# Side-chain requirements for an antibody Fv against an Arm DNA-binding domain-containing protein

A surface that mixes lysines, acidic residues and hydrophobic side chains poses a difficult problem: a binder must cover the nonpolar parts without burying charges unpaired. The target here, an Arm DNA-binding domain-containing protein, offered such a surface. All structures and binding effects below came from computation rather than measurement.

Target sequence: MIELSNRPTRAKRIVVVQLKDKKPEPFRTCPEIYLKYDKEKIGICLNALWNALAKDGCYENKKCKISYQNIEQLKTLVWE

Starting Fv: VH: QVQLQQSDAELVKPGASVKISCKASGYTETDFDIHWAKQKPEQGLEWIGYIDLEDGNTKYNEKFKGKATLTADKSSSTAYMQLNSLTSEDSAVYFCKREGIAHWGQGTTLTVSS VL: DIQMTQSPASLSVSVGETVTITCRASENTGGFLAWYQQKQGKSPQLLVYAADYLADGVPSRFSGSGSGTQYSLKINSLQSEDFGSYYCQHSWDSPTTFGGGTRLEIK

In silico complex, binder last:
């Protein structure tokens, strides 16, 4: 049985990816990261990333840092 | 609007070199890769490699090392692919595309004819 | 290198039918798999990324599935605008290879 009413969206929460030595980059959802980056760039597959973010809200390896951020707080910081 | 504009079709002789361009416009960010692919008539697609427009780093399909050289001009947001020592096997449509957004250039047809 | 074996190579079907195209990878690609549609004389257009996520603007009659080494693209209730060629591509490791393609012809 498939529950189609529960799309995995978290209103007012985004995911931020920062590759080593690069500026932080916002994405609306974790799957959207994989529209731009392959495994060589971020070093983690989608399922493992979902698990890490669900547990800790953040993830880090030698290639990048990835975390959930509040979209309202992020907008304030970006426009300062 | 976001666009990848490739240079015009080329007709060249065997043994020559050609340089195909891919200009990105309508983007607000500059730190993305441009990928290149080859498609012979009525055949599949082959990945050639990519170049990072920001820092010029490249990666190649081993099959195309020595055949293709990828460069970029960051100031004009343009990627280039040079193909050397052309033969009839190099006749194909060549596409560029942006990593991270599935937007492809319109293709550049290369015809190598004696 | 990871090889992508795509099947069938061609199909001839009627509007309203459901079709399934498959790609088998020689190695696990971890869900790093995309599907493209290519119309005659045009560049490829992204349909599906990350194995089963539809790109923006793609009709819901398209769906992707699979994991590991086995992936599928399904088109429900085929429309006349769906004819063309379809390709899978993995983005697990370099070279990011394509499947051989599937030509879909409308009867």
């Amino acid at each position: 049985m498939i529950e189609l009413s529960n799309r995995p969206t978290r209103a007012k929460r985004i995911v931020v990816v920062q590759l080593k030595d690069k500026k932080p980059e916002p994405f609306r959802t974790c799957p959207e990261i994989y529209l731009k980056y392959d495994k060589e760039k971020i070093g983690i597959c989608l399922n493992a990333l979902w698990n890490a973010l669900a547990k800790d809200g953040c993830y880090e390896n030698k290639k990048c840092k990835i975390s959930y951020q509040n979209i309202e707080q992020l907008k304030t910081l970006v426009w300062e | 609007q976001v666009q990848l504009q490739q240079s015009d079709a080329e007709l060249v002789k065997p043994g020559a070199s050609v340089k195909i361009s891919c200009k990105a416009s309508g983007y607000t960010e500059t730190d993305f890769d441009i990928h290149w692919a080859k498609q012979k008539p009525e055949q599949g697609l082959e990945w050639i490699g990519y170049i990072d427009l920001e820092d010029g780093n490249t990666k190649y399909n081993e099959k195309f090392k020595g055949k293709a050289t990828l460069t970029a001009d960051k100031s004009s947001s343009t990627a280039y692919m040079q193909l050397n020592s052309l033969t009839s096997e190099d006749s194909a449509v060549y596409f560029c595309k942006r990593e991270g957004i599935a937007h492809w250039g319109q293709g550049t047809t290369l015809t190598v004819s004696s | 290198d990871i090889q992508m074996t795509q099947s069938p190579a061609s199909l001839s079907v009627s509007v309203g039918e459901t079709v399934t195209i498959t790609c088998r990878a020689s190695e696990n690609t971890g869900g790093f798999l995309a599907w493209y549609q290519q119309k005659q004389g045009k560049s490829p257009q992204l349909l599906v990324y990350a194995a089963d996520y539809l790109a923006d603007g793609v009709p819901s009659r398209f769906s992707g599935s699979g994991s590991g080494t086995q992936y599928s693209l399904k088109i429900n209730s085929l429309q006349s605008e769906d004819f063309g060629s379809y390709y899978c591509q993995h983005s697990w490791d370099s070279p990011t290879t394509f499947g051989g393609g599937t030509r879909l012809e409308i009867k």

Numbering is sequential along each chain and follows no antibody scheme. Each round was compared with the parent sequence, the best design up to that point.

## The VL loops, CDR-H1 and CDR-H3

Round 1 changed VL Tyr53 to Asp and VL Ser91 to Asn. The starting Fv had no reliable docking position, so its contacts could not be assigned. With these edits, the target was predicted to be held more weakly. The variant also lacked a dependable pose, leaving the result unexplained.

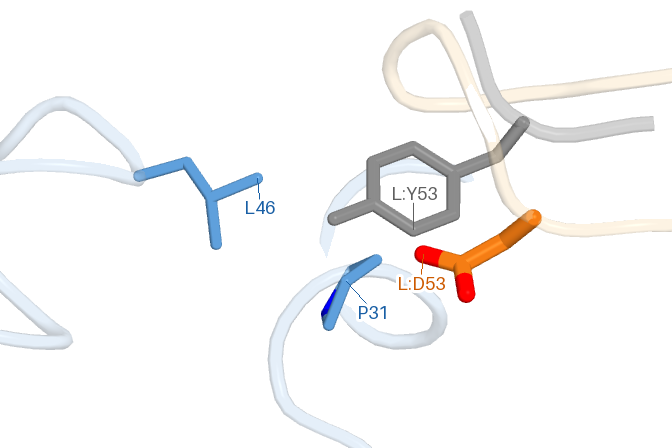
VL Tyr53 to Asp near target Pro31 and Leu46, with the old side chain gray, the new one orange and target residues blue. These views use one predicted model apiece and draw its polar contacts as dashes; the text follows the consensus of the predictions, so the two can differ.

Round 2 changed VH Phe32 to Tyr and VL Ser91 to Pro, neither having known contacts. The model marked this as probably a worse binder. Again no credible complex emerged to suggest why.

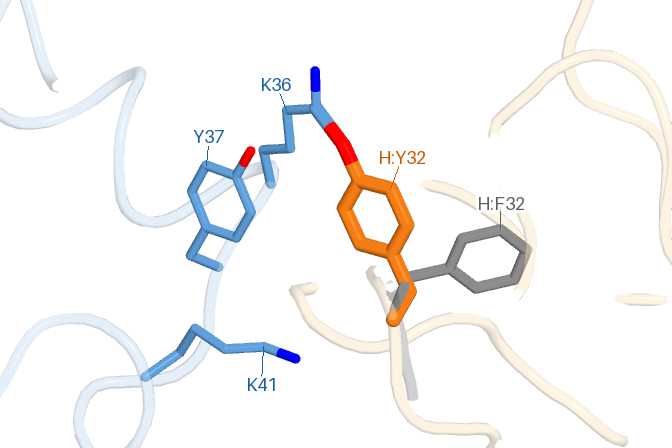
VH Phe32 to Tyr near target Lys36, Tyr37 and Lys41, with the parent overlaid on the variant's pose.

Round 3 changed VH Gly100 to Thr, VL Tyr49 to Ile and VL Tyr53 to Arg, still without known contacts. For this binder, the edits were predicted to hinder binding. Its placement remained uncertain, and the starting Fv stayed the parent sequence.

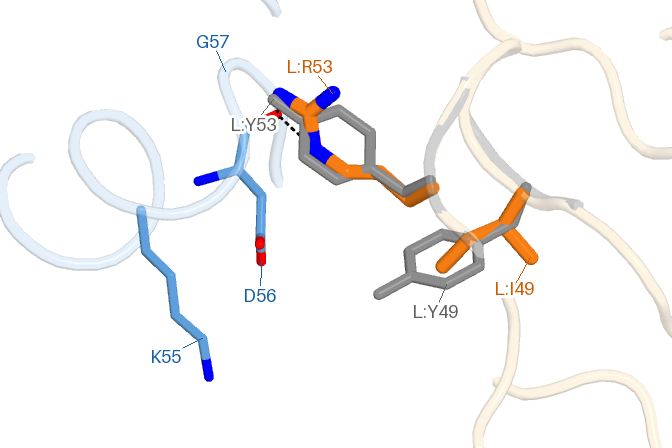
VL Tyr53 to Arg and Tyr49 to Ile near target Lys55, Asp56 and Gly57, with the parent overlaid on the variant's pose.

Round 4 changed VH Asp33 to Ser, VH Ala102 to Leu and VL Trp92 to Tyr, all in that unplaced Fv. The predicted result was a large improvement, and all were carried forward. A defined complex appeared, in which VL Tyr92 made a backbone hydrogen bond to target Lys39 and VH Leu102 grazed target Leu35. VH Ser33 had no persistent contact. Removing a charge, adding nonpolar surface or shrinking a ring may each have helped, but their effects were not separated.

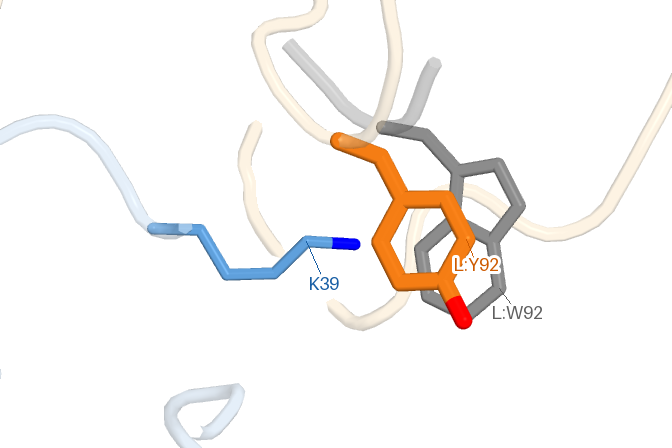
VL Trp92 to Tyr beside target Lys39, with the parent overlaid on the variant's pose.

## The lysine contacts and the VL face

Round 5 changed VH Glu29 to Asp and VL Ala55 to Leu. The glutamate had only brushed target Lys22, and the alanine had no stable contact. The variant's modelled association was favored over that of the parent sequence, which it replaced. VH Asp29 formed a salt bridge with Lys22 and VL Leu55 lightly touched target Leu35, although VL Asp93 lost its salt bridge to target Lys39. Better charge pairing or added nonpolar contact could account for the gain.

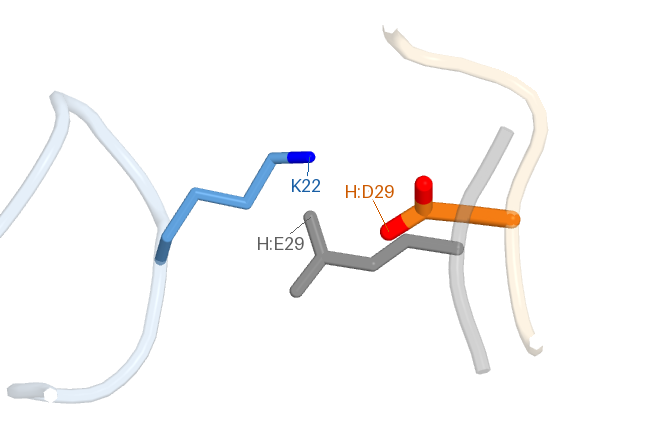
VH Glu29 to Asp beside target Lys22.

Round 6 changed VH Asp31 to Leu, VL Gly31 to Ser and VL Phe32 to Tyr. The aspartate had formed salt bridges with target Lys22 and Lys41 and a backbone hydrogen bond to Lys41. The glycine had skimmed target Leu46 and Asn47, while the phenylalanine lay against target Tyr34, Lys39, Cys45 and Leu46.

The variant showed poorer predicted binding. VH Leu31 kept only packing against Lys22, VL Ser31 lost contact, and VL Tyr32 retained most of its packing while hydrogen-bonding to the Leu46 backbone. New polar contacts elsewhere apparently did not compensate for losing an acid between two lysines.

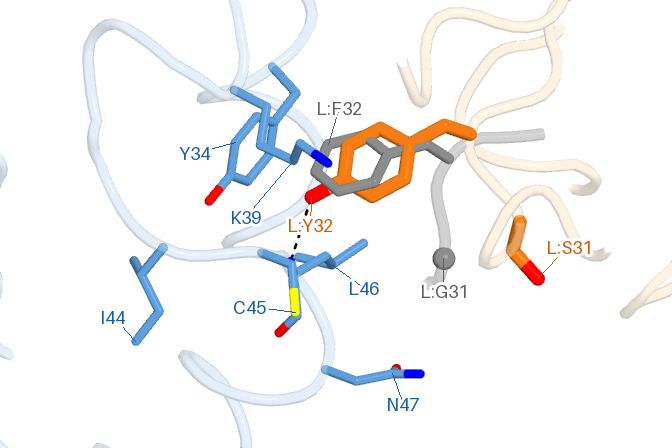
VL Phe32 to Tyr and Gly31 to Ser among target Tyr34, Lys39, Cys45, Leu46 and Asn47.

Round 7 changed VL Gly31 to Ser, VL Tyr49 to Ser and VL Tyr92 to Leu. Besides the glycine's light contacts, framework residue Tyr49 had covered target Pro31, Glu32 and Leu35, and Tyr92 had engaged target Lys39 and Cys45. Were these edits adopted, the target would be expected to be held far more weakly. No reliable pose remained. Since a complex had survived with Ser31 in round 6, losing the aromatic rings was the likelier cause.

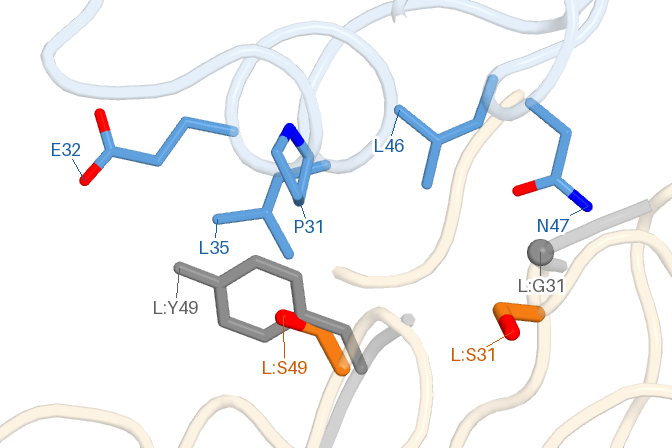
VL Tyr49 to Ser and Gly31 to Ser, overlaid on the parent's pose near target Pro31, Glu32, Leu35, Leu46 and Asn47.

## CDR-H3 and its neighbors

Round 8 changed VH Glu99 to Tyr, VH Gly100 to Tyr and VH Leu102 to Met. Glu99 had rested against target Tyr37, Asp38 and Lys41, forming a salt bridge with Lys41 and a hydrogen bond to the Asp38 backbone despite their like charges. Gly100 had made a backbone hydrogen bond to Asp38, and Leu102 had grazed target Leu35. The computed assessment was probably a much worse binder. The complex became undefined, plausibly because bulky rings could not fit where the loop ran so close to the target.

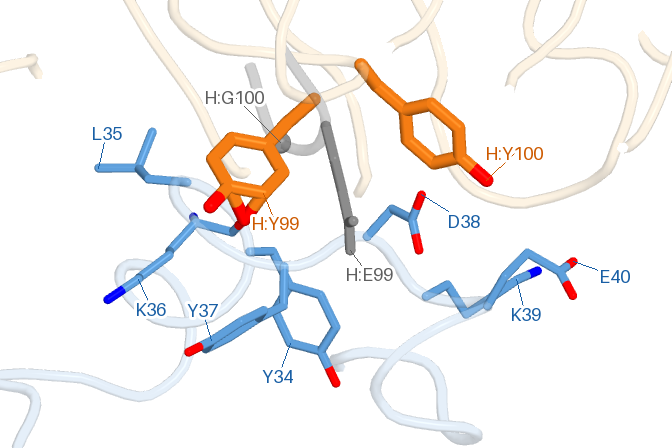
VH Glu99 to Tyr and Gly100 to Tyr beside target residues Tyr34 through Glu40.

Round 9 changed VH Asp31 to Glu and VH Arg98 to Val. Asp31 had bridged target Lys22 and Lys41, and Arg98 had hydrogen-bonded to the target Lys36 backbone. The edits were predicted to hinder binding severely, and no dependable pose was found. Valine cannot supply that side-chain hydrogen bond, and glutamate may have been too long; either could have been responsible.

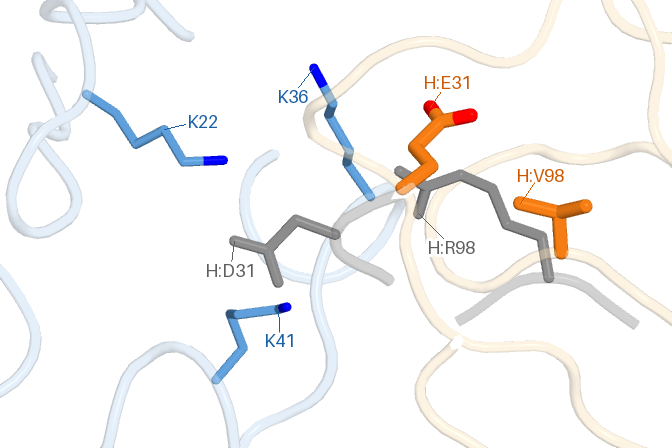
VH Asp31 to Glu and Arg98 to Val, overlaid on the parent's pose near target Lys22, Lys36 and Lys41.

Round 10 changed VH Glu99 to Arg and VL Tyr49 to Gln. The old residues had contacted target Tyr37, Asp38 and Lys41, and target Pro31, Glu32 and Leu35, respectively. The prediction amounted to a large setback, with no settled pose. Arginine probably faced repulsion from Lys41, while glutamine offered less flat packing surface than tyrosine.

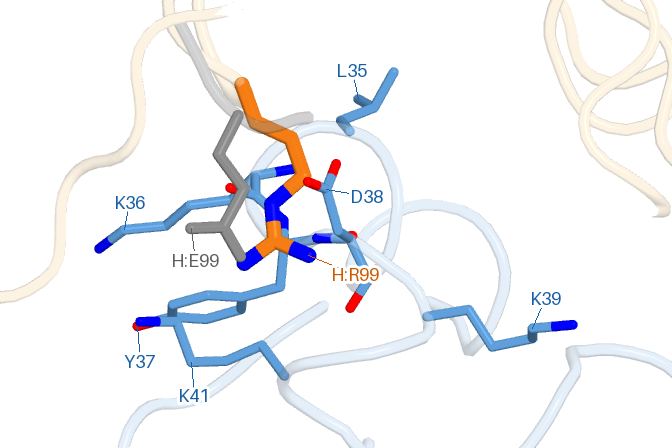
VH Glu99 to Arg, overlaid on the parent's pose near target Leu35 through Lys39 and Lys41.

## The CDR-L2 region

Round 11 changed VL Tyr49 to Ala and VL Tyr53 to Pro. Tyr49 had covered target Pro31, Glu32 and Leu35, and Tyr53 had leaned on target Pro31 and Trp50. Modelled association was strongly disfavored relative to the parent sequence. Neither replacement held a contact, the Fv shifted, and VL Phe32 left target Lys39 and Cys45. The tyrosines therefore seemed to help position VL.

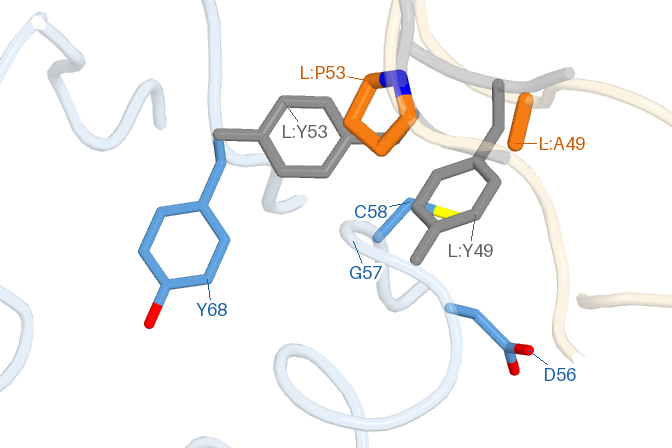
VL Tyr53 to Pro and Tyr49 to Ala near target Asp56, Gly57, Cys58 and Tyr68, with the parent overlaid on the variant's pose.

Round 12 changed VL Tyr53 to Gly and VL Asp56 to Tyr. The tyrosine had touched target Pro31 and Trp50, and the aspartate had paired with target Arg28. This variant showed weaker computed binding. Neither new residue engaged the target, and a restored salt bridge between VL Asp93 and target Lys39 apparently could not offset the losses.

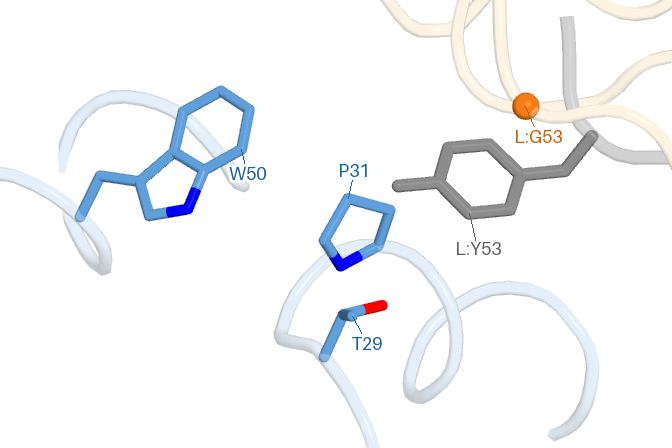
VL Tyr53 to Gly near target Thr29, Pro31 and Trp50.

## Around target Leu35 and Glu40

Round 13 changed VH Ile101 to Leu, VL Gly30 to His and VL Thr96 to Tyr. Ile101 had packed against target Leu35, their backbones hydrogen-bonded. Gly30 had skimmed target Cys45, Leu46 and Asn47, and Thr96 had no lasting contact. With these edits, the target was predicted to be held more tightly, and the variant became the parent sequence.

Leu101 preserved the isoleucine's contacts, His30 made no steady ones, and Tyr96 just reached target Asp38 and Glu40. VH Tyr50 gained a hydrogen bond to Glu40, and VL Tyr92 and Asp93 gained packing and a salt bridge, respectively, with target Lys39. Meanwhile VH Glu99 lost its salt bridge, and VL Ala50 and Tyr53 lost some packing. The benefit may have come from this resettling of the interface.

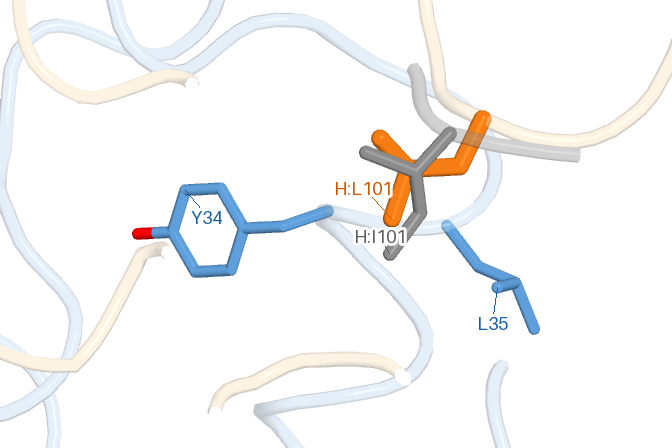
VH Ile101 to Leu beside target Tyr34 and Leu35.

Round 14 changed VH Asp29 to Glu and VH Tyr50 to Leu. Asp29 had paired with target Lys22, and Tyr50 had packed against and hydrogen-bonded to target Glu40. The model indicated probably a neutral change, so the parent sequence was retained. Glu29 kept the salt bridge, while Leu50 merely brushed target Asp38. Renewed contacts of VH Glu99 with target Lys41 and VL Tyr53 with target Trp50 may have balanced the loss at Glu40.

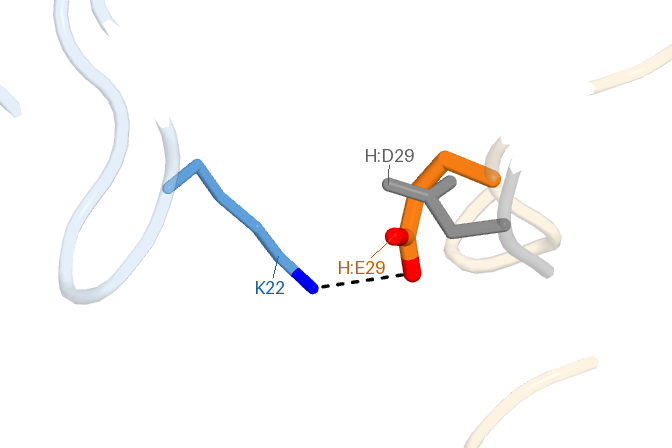
VH Asp29 to Glu beside target Lys22.

Round 15 changed VH Tyr50 to Leu, VH Leu101 to Phe and VH Leu102 to Tyr. Tyr50 had engaged target Glu40, and both leucines had sat against target Leu35. These edits were predicted to hinder binding greatly. Leu50 had no steady contact, Phe101 kept the packing and backbone hydrogen bond, and Tyr102 only grazed Leu35. Because Leu50 had been tolerated in round 14, the rings probably fitted poorly, although these modest contact changes did not explain the size of the loss.

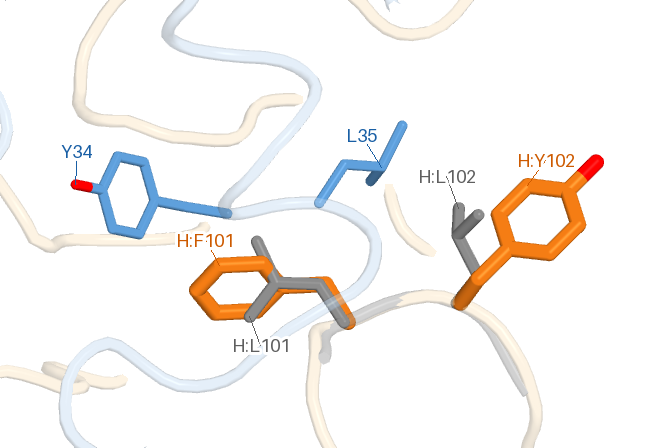
VH Leu101 to Phe and Leu102 to Tyr beside target Tyr34 and Leu35.

## The assembled interface

The best design came from round 13 and combined the edits of rounds 4, 5 and 13. It had a confidently modelled interface and far better predicted binding than the starting Fv.

Final Fv: VH: QVQLQQSDAELVKPGASVKISCKASGYTDTDFSIHWAKQKPEQGLEWIGYIDLEDGNTKYNEKFKGKATLTADKSSSTAYMQLNSLTSEDSAVYFCKREGLLHWGQGTTLTVSS VL: DIQMTQSPASLSVSVGETVTITCRASENTHGFLAWYQQKQGKSPQLLVYAADYLLDGVPSRFSGSGSGTQYSLKINSLQSEDFGSYYCQHSYDSPYTFGGGTRLEIK

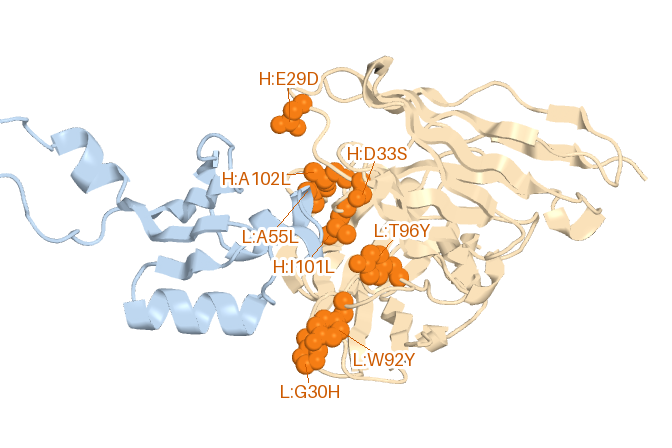
The final complex, with the target pale blue, the Fv pale orange and side chains that differ from the start as orange spheres.

Because edits always came in groups, preferences at single positions remain inferences. The predictions favored aliphatic side chains around target Leu35, namely leucines at VH 101, VH 102 and VL 55. They favored aromatic rings at VL 49 and 53 over target Pro31, and at VL 32 and 92 beside target Lys39. Acids suited the surrounding positive charges: Asp or Glu at VH 29 for target Lys22, VH Asp31 for Lys22 and Lys41, VL Asp56 for Arg28, and VL Asp93 for Lys39.

The predictions also favored keeping VH Arg98, Glu99 and Gly100, which hydrogen-bonded along target Lys36 to Asp38, whereas VH Tyr50 appeared replaceable. They disfavored adding bulky rings to CDR-H3, reversing the charge at VH 99, replacing VH Asp31, and stripping the tyrosines from VL 49 and 53.